# Reading the interface between a minibinder and a Knr4/Smi1-like protein

The starting design was a 74-residue minibinder, two helices joined by a loop, set against a Knr4/Smi1-like domain-containing protein from Bacillales.

Target sequence: MSIELILSSLNKRLGKEKTITIQRENGEIINVTCDWNNPVTDQELKEFSLKTSHILPKDFYAFLKLCNGGKLFSEGMDYFELFNIKEMLNYLNEYDTDINYYKSAYDKSWYMIGYYKGYGDYLFIDSEKVANCEDDYLIYVQVGDIQRLSMNFETWLDRFIVAQGARYWLW

Starting binder sequence: MTHKEKMELIRILKPALKFVLSQVLKIKKKARERTGASEDADDDYLTPEERAEIARLEAEIAPLKAEIKAISRQ

The predicted pose of the binder on its target:
């Protein structure tokens, strides 16, 4: 399923209120919001390419051209944040304490694209995989534990929406 | 456990973990400043006293990390 179809389908379910009812893994029913940013500009993309050697995979690039990040399944302070491209650049040079502590286990080819607020988990893209035309470039990090997700962004996002914000890759 | 209860426990435990991690990072940063070692250097620049203090702190990290992971996966 393409990024365009994934976002269009979700946006229809959200409606004008940007809200959807979900069921959490423990069975709880709750209302959450999803809020997408405006598309990335060409100038912002150019700045990213000039300031780093990191590579945007085609599906993630397509996502950014539609939405420059956003907050998914938000209820209070509990949401998954996909960073805008400027935030992605900022995180190349500014690390949270736990990232700094575990930094020796991380590869310099990785760049952070998201953060599961509440849980404190991070989502990365591995530029080396992207440069090698490998489609399994996503990495998830939970309290220093590294998991390669064996999927691209398009597949990850589609499944994340189907799972209603559950961390299905941990199942 | 409810999702709210799970997130509240994580909110309590994560700052405790971050504090201990920050203490290790502070010791290492001060040692690098003293010796001129790079951020990527082996721990050879650390004194035995610094290594012992880091070991004491890291003994606190493991149980906190394990508890956060256990709660998080509930």

All structures and binding outcomes here were computed, and no affinity measurement backs them.

Along the binder's first helix, His3 met the target's Arg24, Glu28 and Asp78, while Lys6, Met7, Ile10 and Lys14 lined the target loop from Gly118 to Gly120. Farther on, the binder's Leu21, Val24 and Leu25 gathered around the target's helical Tyr101, joined by Glu58 and Ile61 from the second helix. That helix ended against the target's Gln142, Val143, Asp145 and Arg167, and the connecting loop formed salt bridges to the target's Lys103 and Lys108.

Each candidate carried one or more replacements in the binder and was compared with the reference, the best design up to that point.

## 1. Thr2Val, Arg11Leu, Glu39Tyr and Ile68Val

Benchmarked against the starting design, this candidate ranked far lower for predicted binding. No reliable pose emerged. The binder's Thr2, Arg11 and Ile68 had only grazed the target, but its loop residue Glu39 had paired with the target's Lys103, a salt bridge that neutral tyrosine cannot make. That loss may have contributed, though any of the replacements could have been responsible.

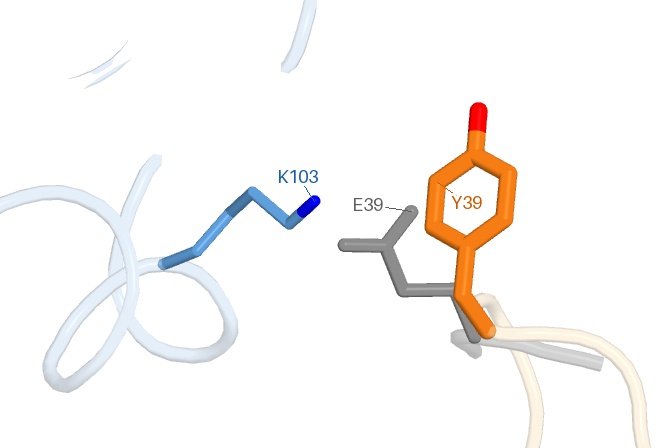
Glu39Tyr near the target's Lys103, overlaid on the earlier pose, with the old side chain gray, the new one orange and target residues blue. Only one of the repeated predictions is pictured each time, with dashes for its possible hydrogen bonds; only those that persist from model to model count as bonds in the text.

## 2. Ile10Leu

With Ile10Leu, the binder was expected to hold the target about as before. Leucine rested against the target's Tyr119 as isoleucine had, suggesting that this ring accepted either hydrophobic shape. The second helix lost some contact with the target's Asp145 and Gln142, at no evident cost. The reference stood.

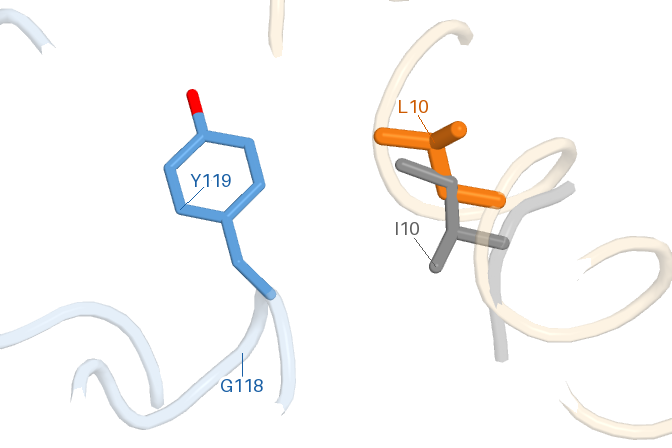
Ile10Leu beside the target's Gly118 and Tyr119.

## 3. Val24Leu

The binder was changed by Val24Leu, and what followed was a predicted impairment of binding. Valine, in the first helix, had leaned on the target's Tyr101, whereas leucine found no lasting partner. The binder's Glu58 also lost its hydrogen bond to that tyrosine, and its Leu21 and Leu25 slipped off the target's Asp98 and Asn100. Despite new contacts with the target's Val143 and Asn26, the longer side chain seems to have unsettled a close-fitting cluster.

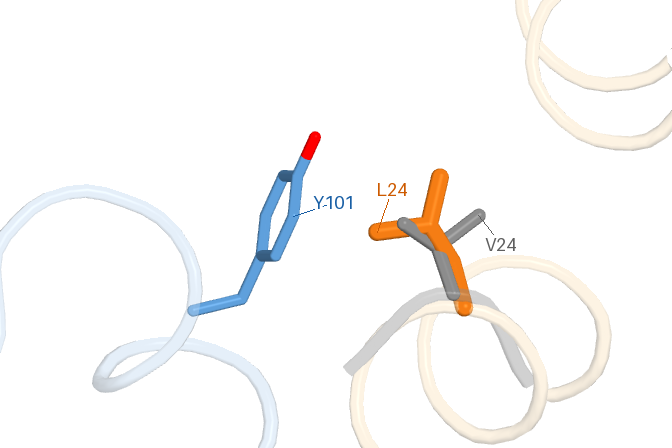
Val24Leu and the target's Tyr101, with the old binder overlaid on the new pose.

## 4. Leu21Phe

The Leu21Phe candidate fell far below the reference in predicted binding. Leucine had sat against the target's Asp98 and Tyr101, but with phenylalanine the binder could not be placed with confidence. Since nothing else changed, a reasonable inference is that a broad, rigid ring fitted poorly against this target helix.

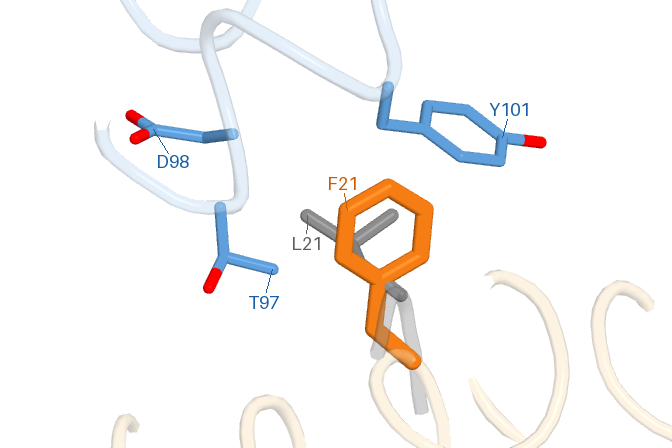
Leu21Phe overlaid on the earlier pose, near the target's Thr97, Asp98 and Tyr101.

## 5. Met7Ser, Lys14Phe, Leu25Tyr and Lys69Arg

With these replacements, the binder was predicted to bind far less avidly. It had no dependable pose, so only the old contacts offer clues. The binder's Met7 had covered the target's Gly118 and Tyr119, and its Lys14 had donated hydrogen bonds to the backbone of Tyr119 and Gly120. Serine offers much less surface, and a phenyl ring cannot donate those bonds. Leu25Tyr added bulk beside the target's Tyr101, while Lys69Arg preserved the charge facing Asp145. Their effects could not be separated.

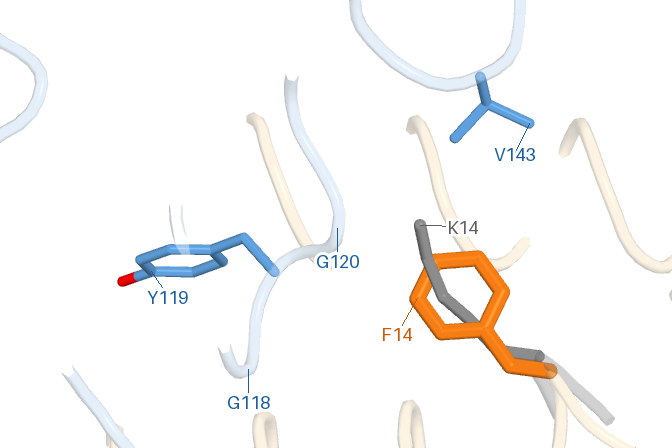
Lys14Phe overlaid on the earlier pose, near the target's Gly118, Tyr119, Gly120 and Val143.

## 6. Leu21Met

Leu21Met enhanced predicted binding, and this candidate became the reference. Methionine kept leucine's contacts with the target's Asp98 and Tyr101 and also reached Tyr102. Its slender, flexible chain probably extended along a surface that had not accommodated phenylalanine, and its polarizable sulfur suits aromatic neighbors. Elsewhere, the binder's Lys18 settled against the target's Thr97, while its Lys6 lost a hydrogen bond to Tyr119.

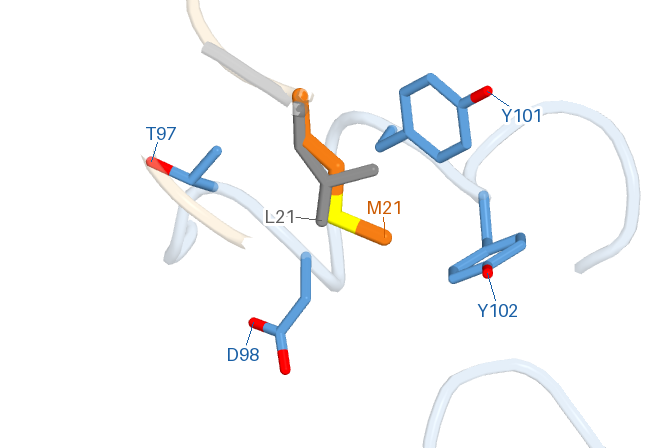
Leu21Met among the target's Thr97, Asp98, Tyr101 and Tyr102.

## 7. Lys6Leu, Leu25Pro, Ser72Glu and Arg73Tyr

Set against the new reference, this candidate ranked lower for predicted binding. At the end of the second helix, Glu72 kept serine's hydrogen bond to the target's Gln142 and formed a salt bridge with Arg167, and Tyr73 lay against the target's Leu170. In the first helix, however, Leu6 scarcely reached the target's Tyr119, and Pro25 kept Tyr101 but lost Asn100. Proline also lacks the backbone hydrogen that a helix needs. These costs may have outweighed the gains.

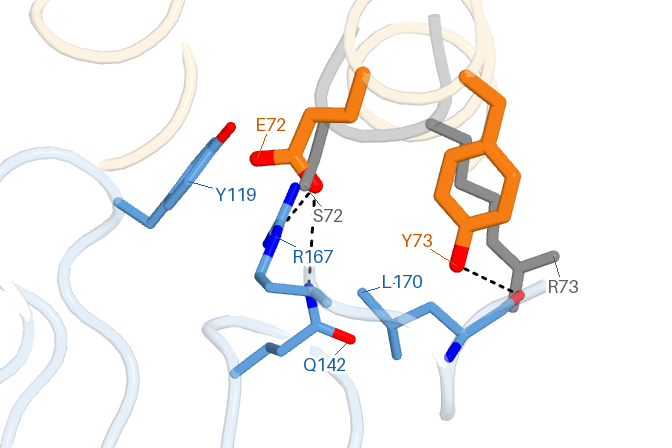
Ser72Glu and Arg73Tyr with the target's Tyr119, Gln142, Arg167 and Leu170.

## 8. Met7Ser, Lys14Val, Ile61Val and Ile68Asp

Carrying these replacements, the binder was expected to bind far more weakly. No convincing pose was found. In the reference, the binder's Lys14 had engaged the target's Asp98 and the backbone of Gly120, polar partners that valine cannot serve. Met7Ser again shortened a packing side chain, Ile61Val trimmed one beside the target's Tyr101, and Ile68Asp put a charge near its hydrophobic Val143. No single cause was isolated.

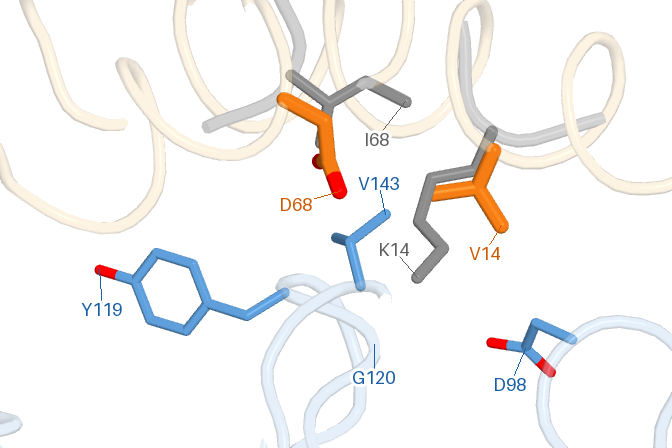
Lys14Val and Ile68Asp overlaid on the earlier pose, near the target's Asp98, Tyr119, Gly120 and Val143.

## 9. Ser72Asp

The binder was changed by Ser72Asp, with little net effect on computed binding. Serine had hydrogen-bonded to the target's Gln142 and Arg167. Aspartate instead formed a salt bridge with Arg167, but also came close to the target's negatively charged Asp121. Attraction, repulsion and small rearrangements elsewhere may have cancelled out, so serine stayed. A new salt bridge has to be weighed against what it replaces.

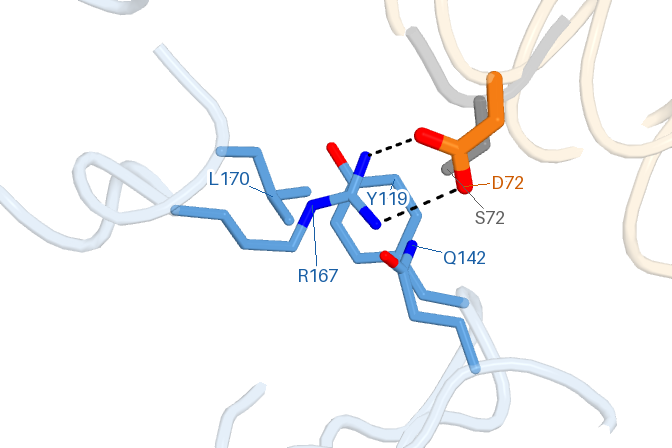
Ser72Asp with the target's Tyr119, Gln142, Arg167 and Leu170.

## 10. Lys14Gln, Met21Phe, Ser22Ala and Lys65Arg

This candidate ranked far beneath the reference for predicted binding. The binder shifted: Phe21 lay on the target's Gly144, Asp145 and Ile146, away from the tyrosines that methionine had touched, and Ala22 now met Tyr101. Gln14 lacked lysine's salt bridge to the target's Asp98, and Arg65, though still positive, traded the bridge to Asp145 for a backbone hydrogen bond to Gly144. The shift was consistent with a poorly fitting ring at position 21, without proving that cause.

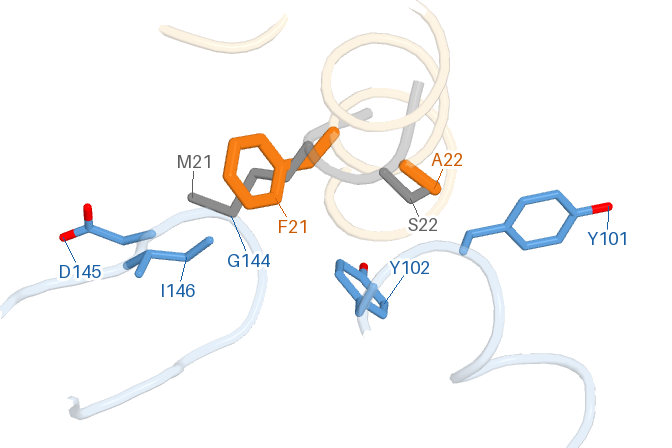
Met21Phe and Ser22Ala near the target's Tyr101, Tyr102, Gly144, Asp145 and Ile146, with the old binder overlaid on the new pose.

## 11. Lys14Leu, Met21Ile, Lys65Tyr and Ile68Met

With this set, the modelled binder held the target far less avidly. Of methionine's partners, the shorter, branched Ile21 kept only the target's Tyr101. Leu14 merely brushed the target loop that lysine had gripped, and Met68 made no persistent contact. Tyr65 rested on the target's Val143 and Gly144 but could not replace the salt bridge to Asp145. Lost reach and lost charge were both plausible causes.

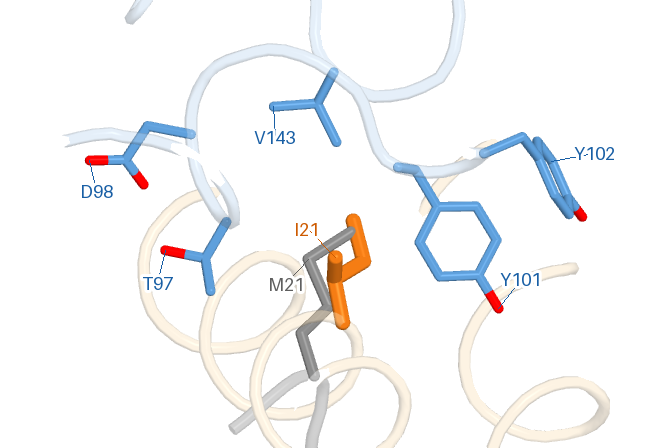
Met21Ile with the target's Thr97, Asp98, Tyr101, Tyr102 and Val143.

## 12. Glu60Gln

Glu60Gln left predicted binding essentially unchanged, and it was not kept. Neither side chain at this second-helix position made steady contact with the target, which probably explains why removing the charge mattered so little.

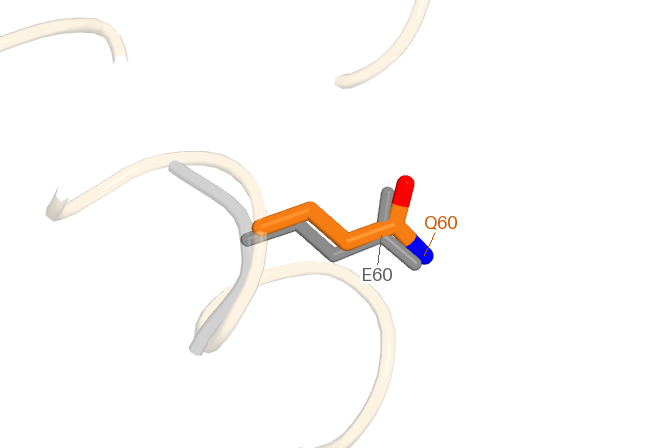
Glu60Gln, with no target residue near enough to be drawn.

## 13. Ile10His, Met21Tyr, Glu39Thr and Lys65Met

Compared with the reference, this candidate placed far lower for predicted binding. The pose moved, leaving Tyr21 between the target's Tyr101 and Gly144, off Asp98 and Tyr102. Met65 touched the target's Gly144 but had no charge to offer Asp145. His10 still met the target's Tyr119, and Thr39 found its Asp107 and Trp110. An aromatic at position 21 again accompanied a displaced binder, although the other replacements may have shared responsibility.

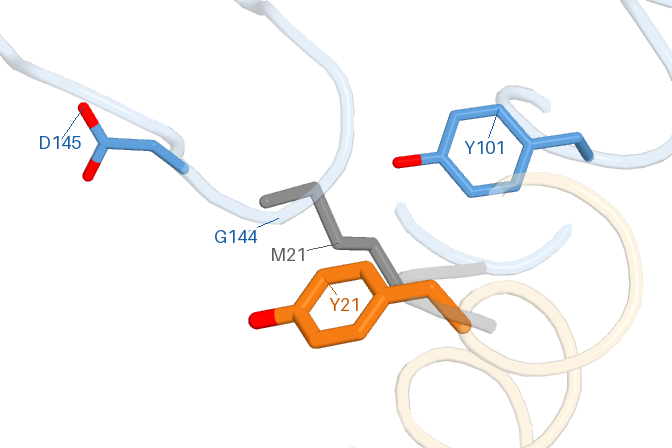
Met21Tyr near the target's Tyr101, Gly144 and Asp145, with the old binder overlaid on the new pose.

## 14. Lys14Arg, Lys18His, Glu58Asp and Ile61Val

With these replacements, the binder was predicted to bind more avidly, and the candidate became the reference. Arg14 stayed against the target's Gly120, lost the backbone hydrogen bond there, and paired with Asp96 instead of Asp98. His18 gave up lysine's bridge to Asp96 and lay across the target's Thr97 and Asp98. The shorter Asp58 and Val61 preserved their predecessors' hydrogen bond and packing with the target's Tyr101, while the binder's Met21 added Thr97 and its Lys6 regained the hydrogen bond to Tyr119. The acidic patch may have been better covered, but the credit belonged to the set.

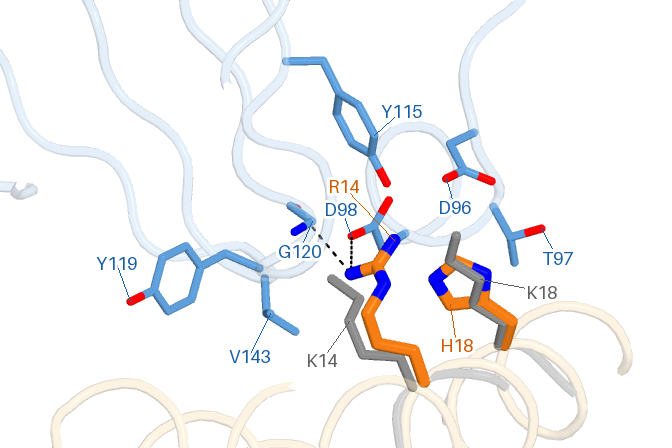
Lys14Arg and Lys18His with the target's Asp96, Thr97, Asp98, Tyr119 and Gly120.

## 15. Thr2Arg, Arg14Asn, His18Tyr and Lys65Phe

The binder was changed at these positions, and predicted binding was severely impaired. No trustworthy pose remained. Asn14 and Phe65 removed the positive charges that had paired with the target's Asp96 and Asp145, and Tyr18 put a larger ring where histidine had met Thr97 and Asp98. Thr2 had been only marginal to the interface. The lost charges were a likely explanation, though neither was tested alone.

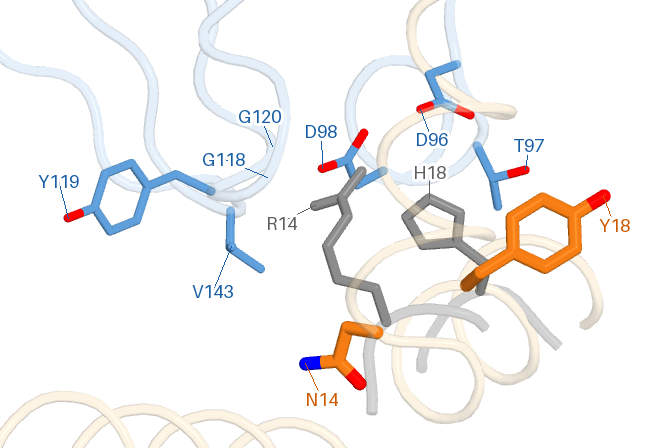
Arg14Asn and His18Tyr overlaid on the earlier pose, near the target's Asp96, Thr97, Asp98 and the loop from Gly118 to Gly120.

## The final design and what the target wants

Candidate 14 was the best overall, combining Leu21Met with Lys14Arg, Lys18His, Glu58Asp and Ile61Val. Its predicted binding was far better than that of the start, and its interface was modelled with confidence.

Final binder sequence: MTHKEKMELIRILRPALHFVMSQVLKIKKKARERTGASEDADDDYLTPEERAEIARLDAEVAPLKAEIKAISRQ

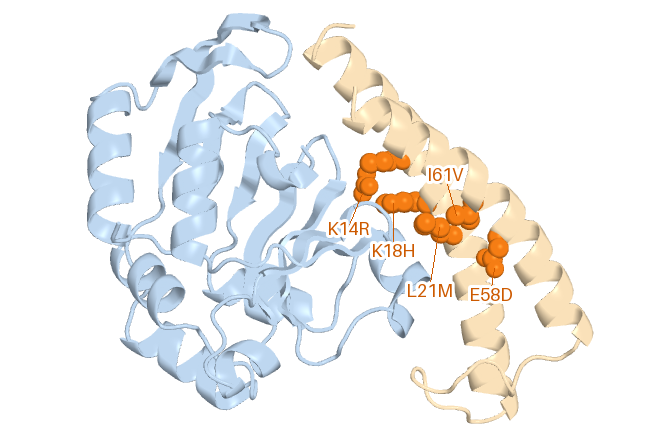
The whole final complex, with the target pale blue, the binder pale orange and side chains that differ from the start as orange spheres.

The predictions favored a close hydrophobic fit around the target's Tyr101. The clearest evidence, from single replacements, supported flexible methionine at binder position 21 and compact valine at 24. Leu25 and Val61 completed the cluster, with Asp58 supplying a hydrogen bond and His18 covering the target's Thr97 and Asp98.

They also favored long, positive side chains on the binder: arginine or lysine at 14, facing the target's Asp96 and Asp98, and lysine at 65, facing Asp145. Every candidate that departed from these fared far worse, though always with other replacements present. Against the target's Tyr119, the best design retained Lys6 and Met7, and either isoleucine or leucine served at position 10.

On this evidence, the changes to avoid were aromatic rings at binder position 21, leucine at 24 and, less certainly, neutral residues at 14 or 65, serine at 7 and proline at 25. Adding a negative charge at 72 or removing one at 60 brought no predicted benefit.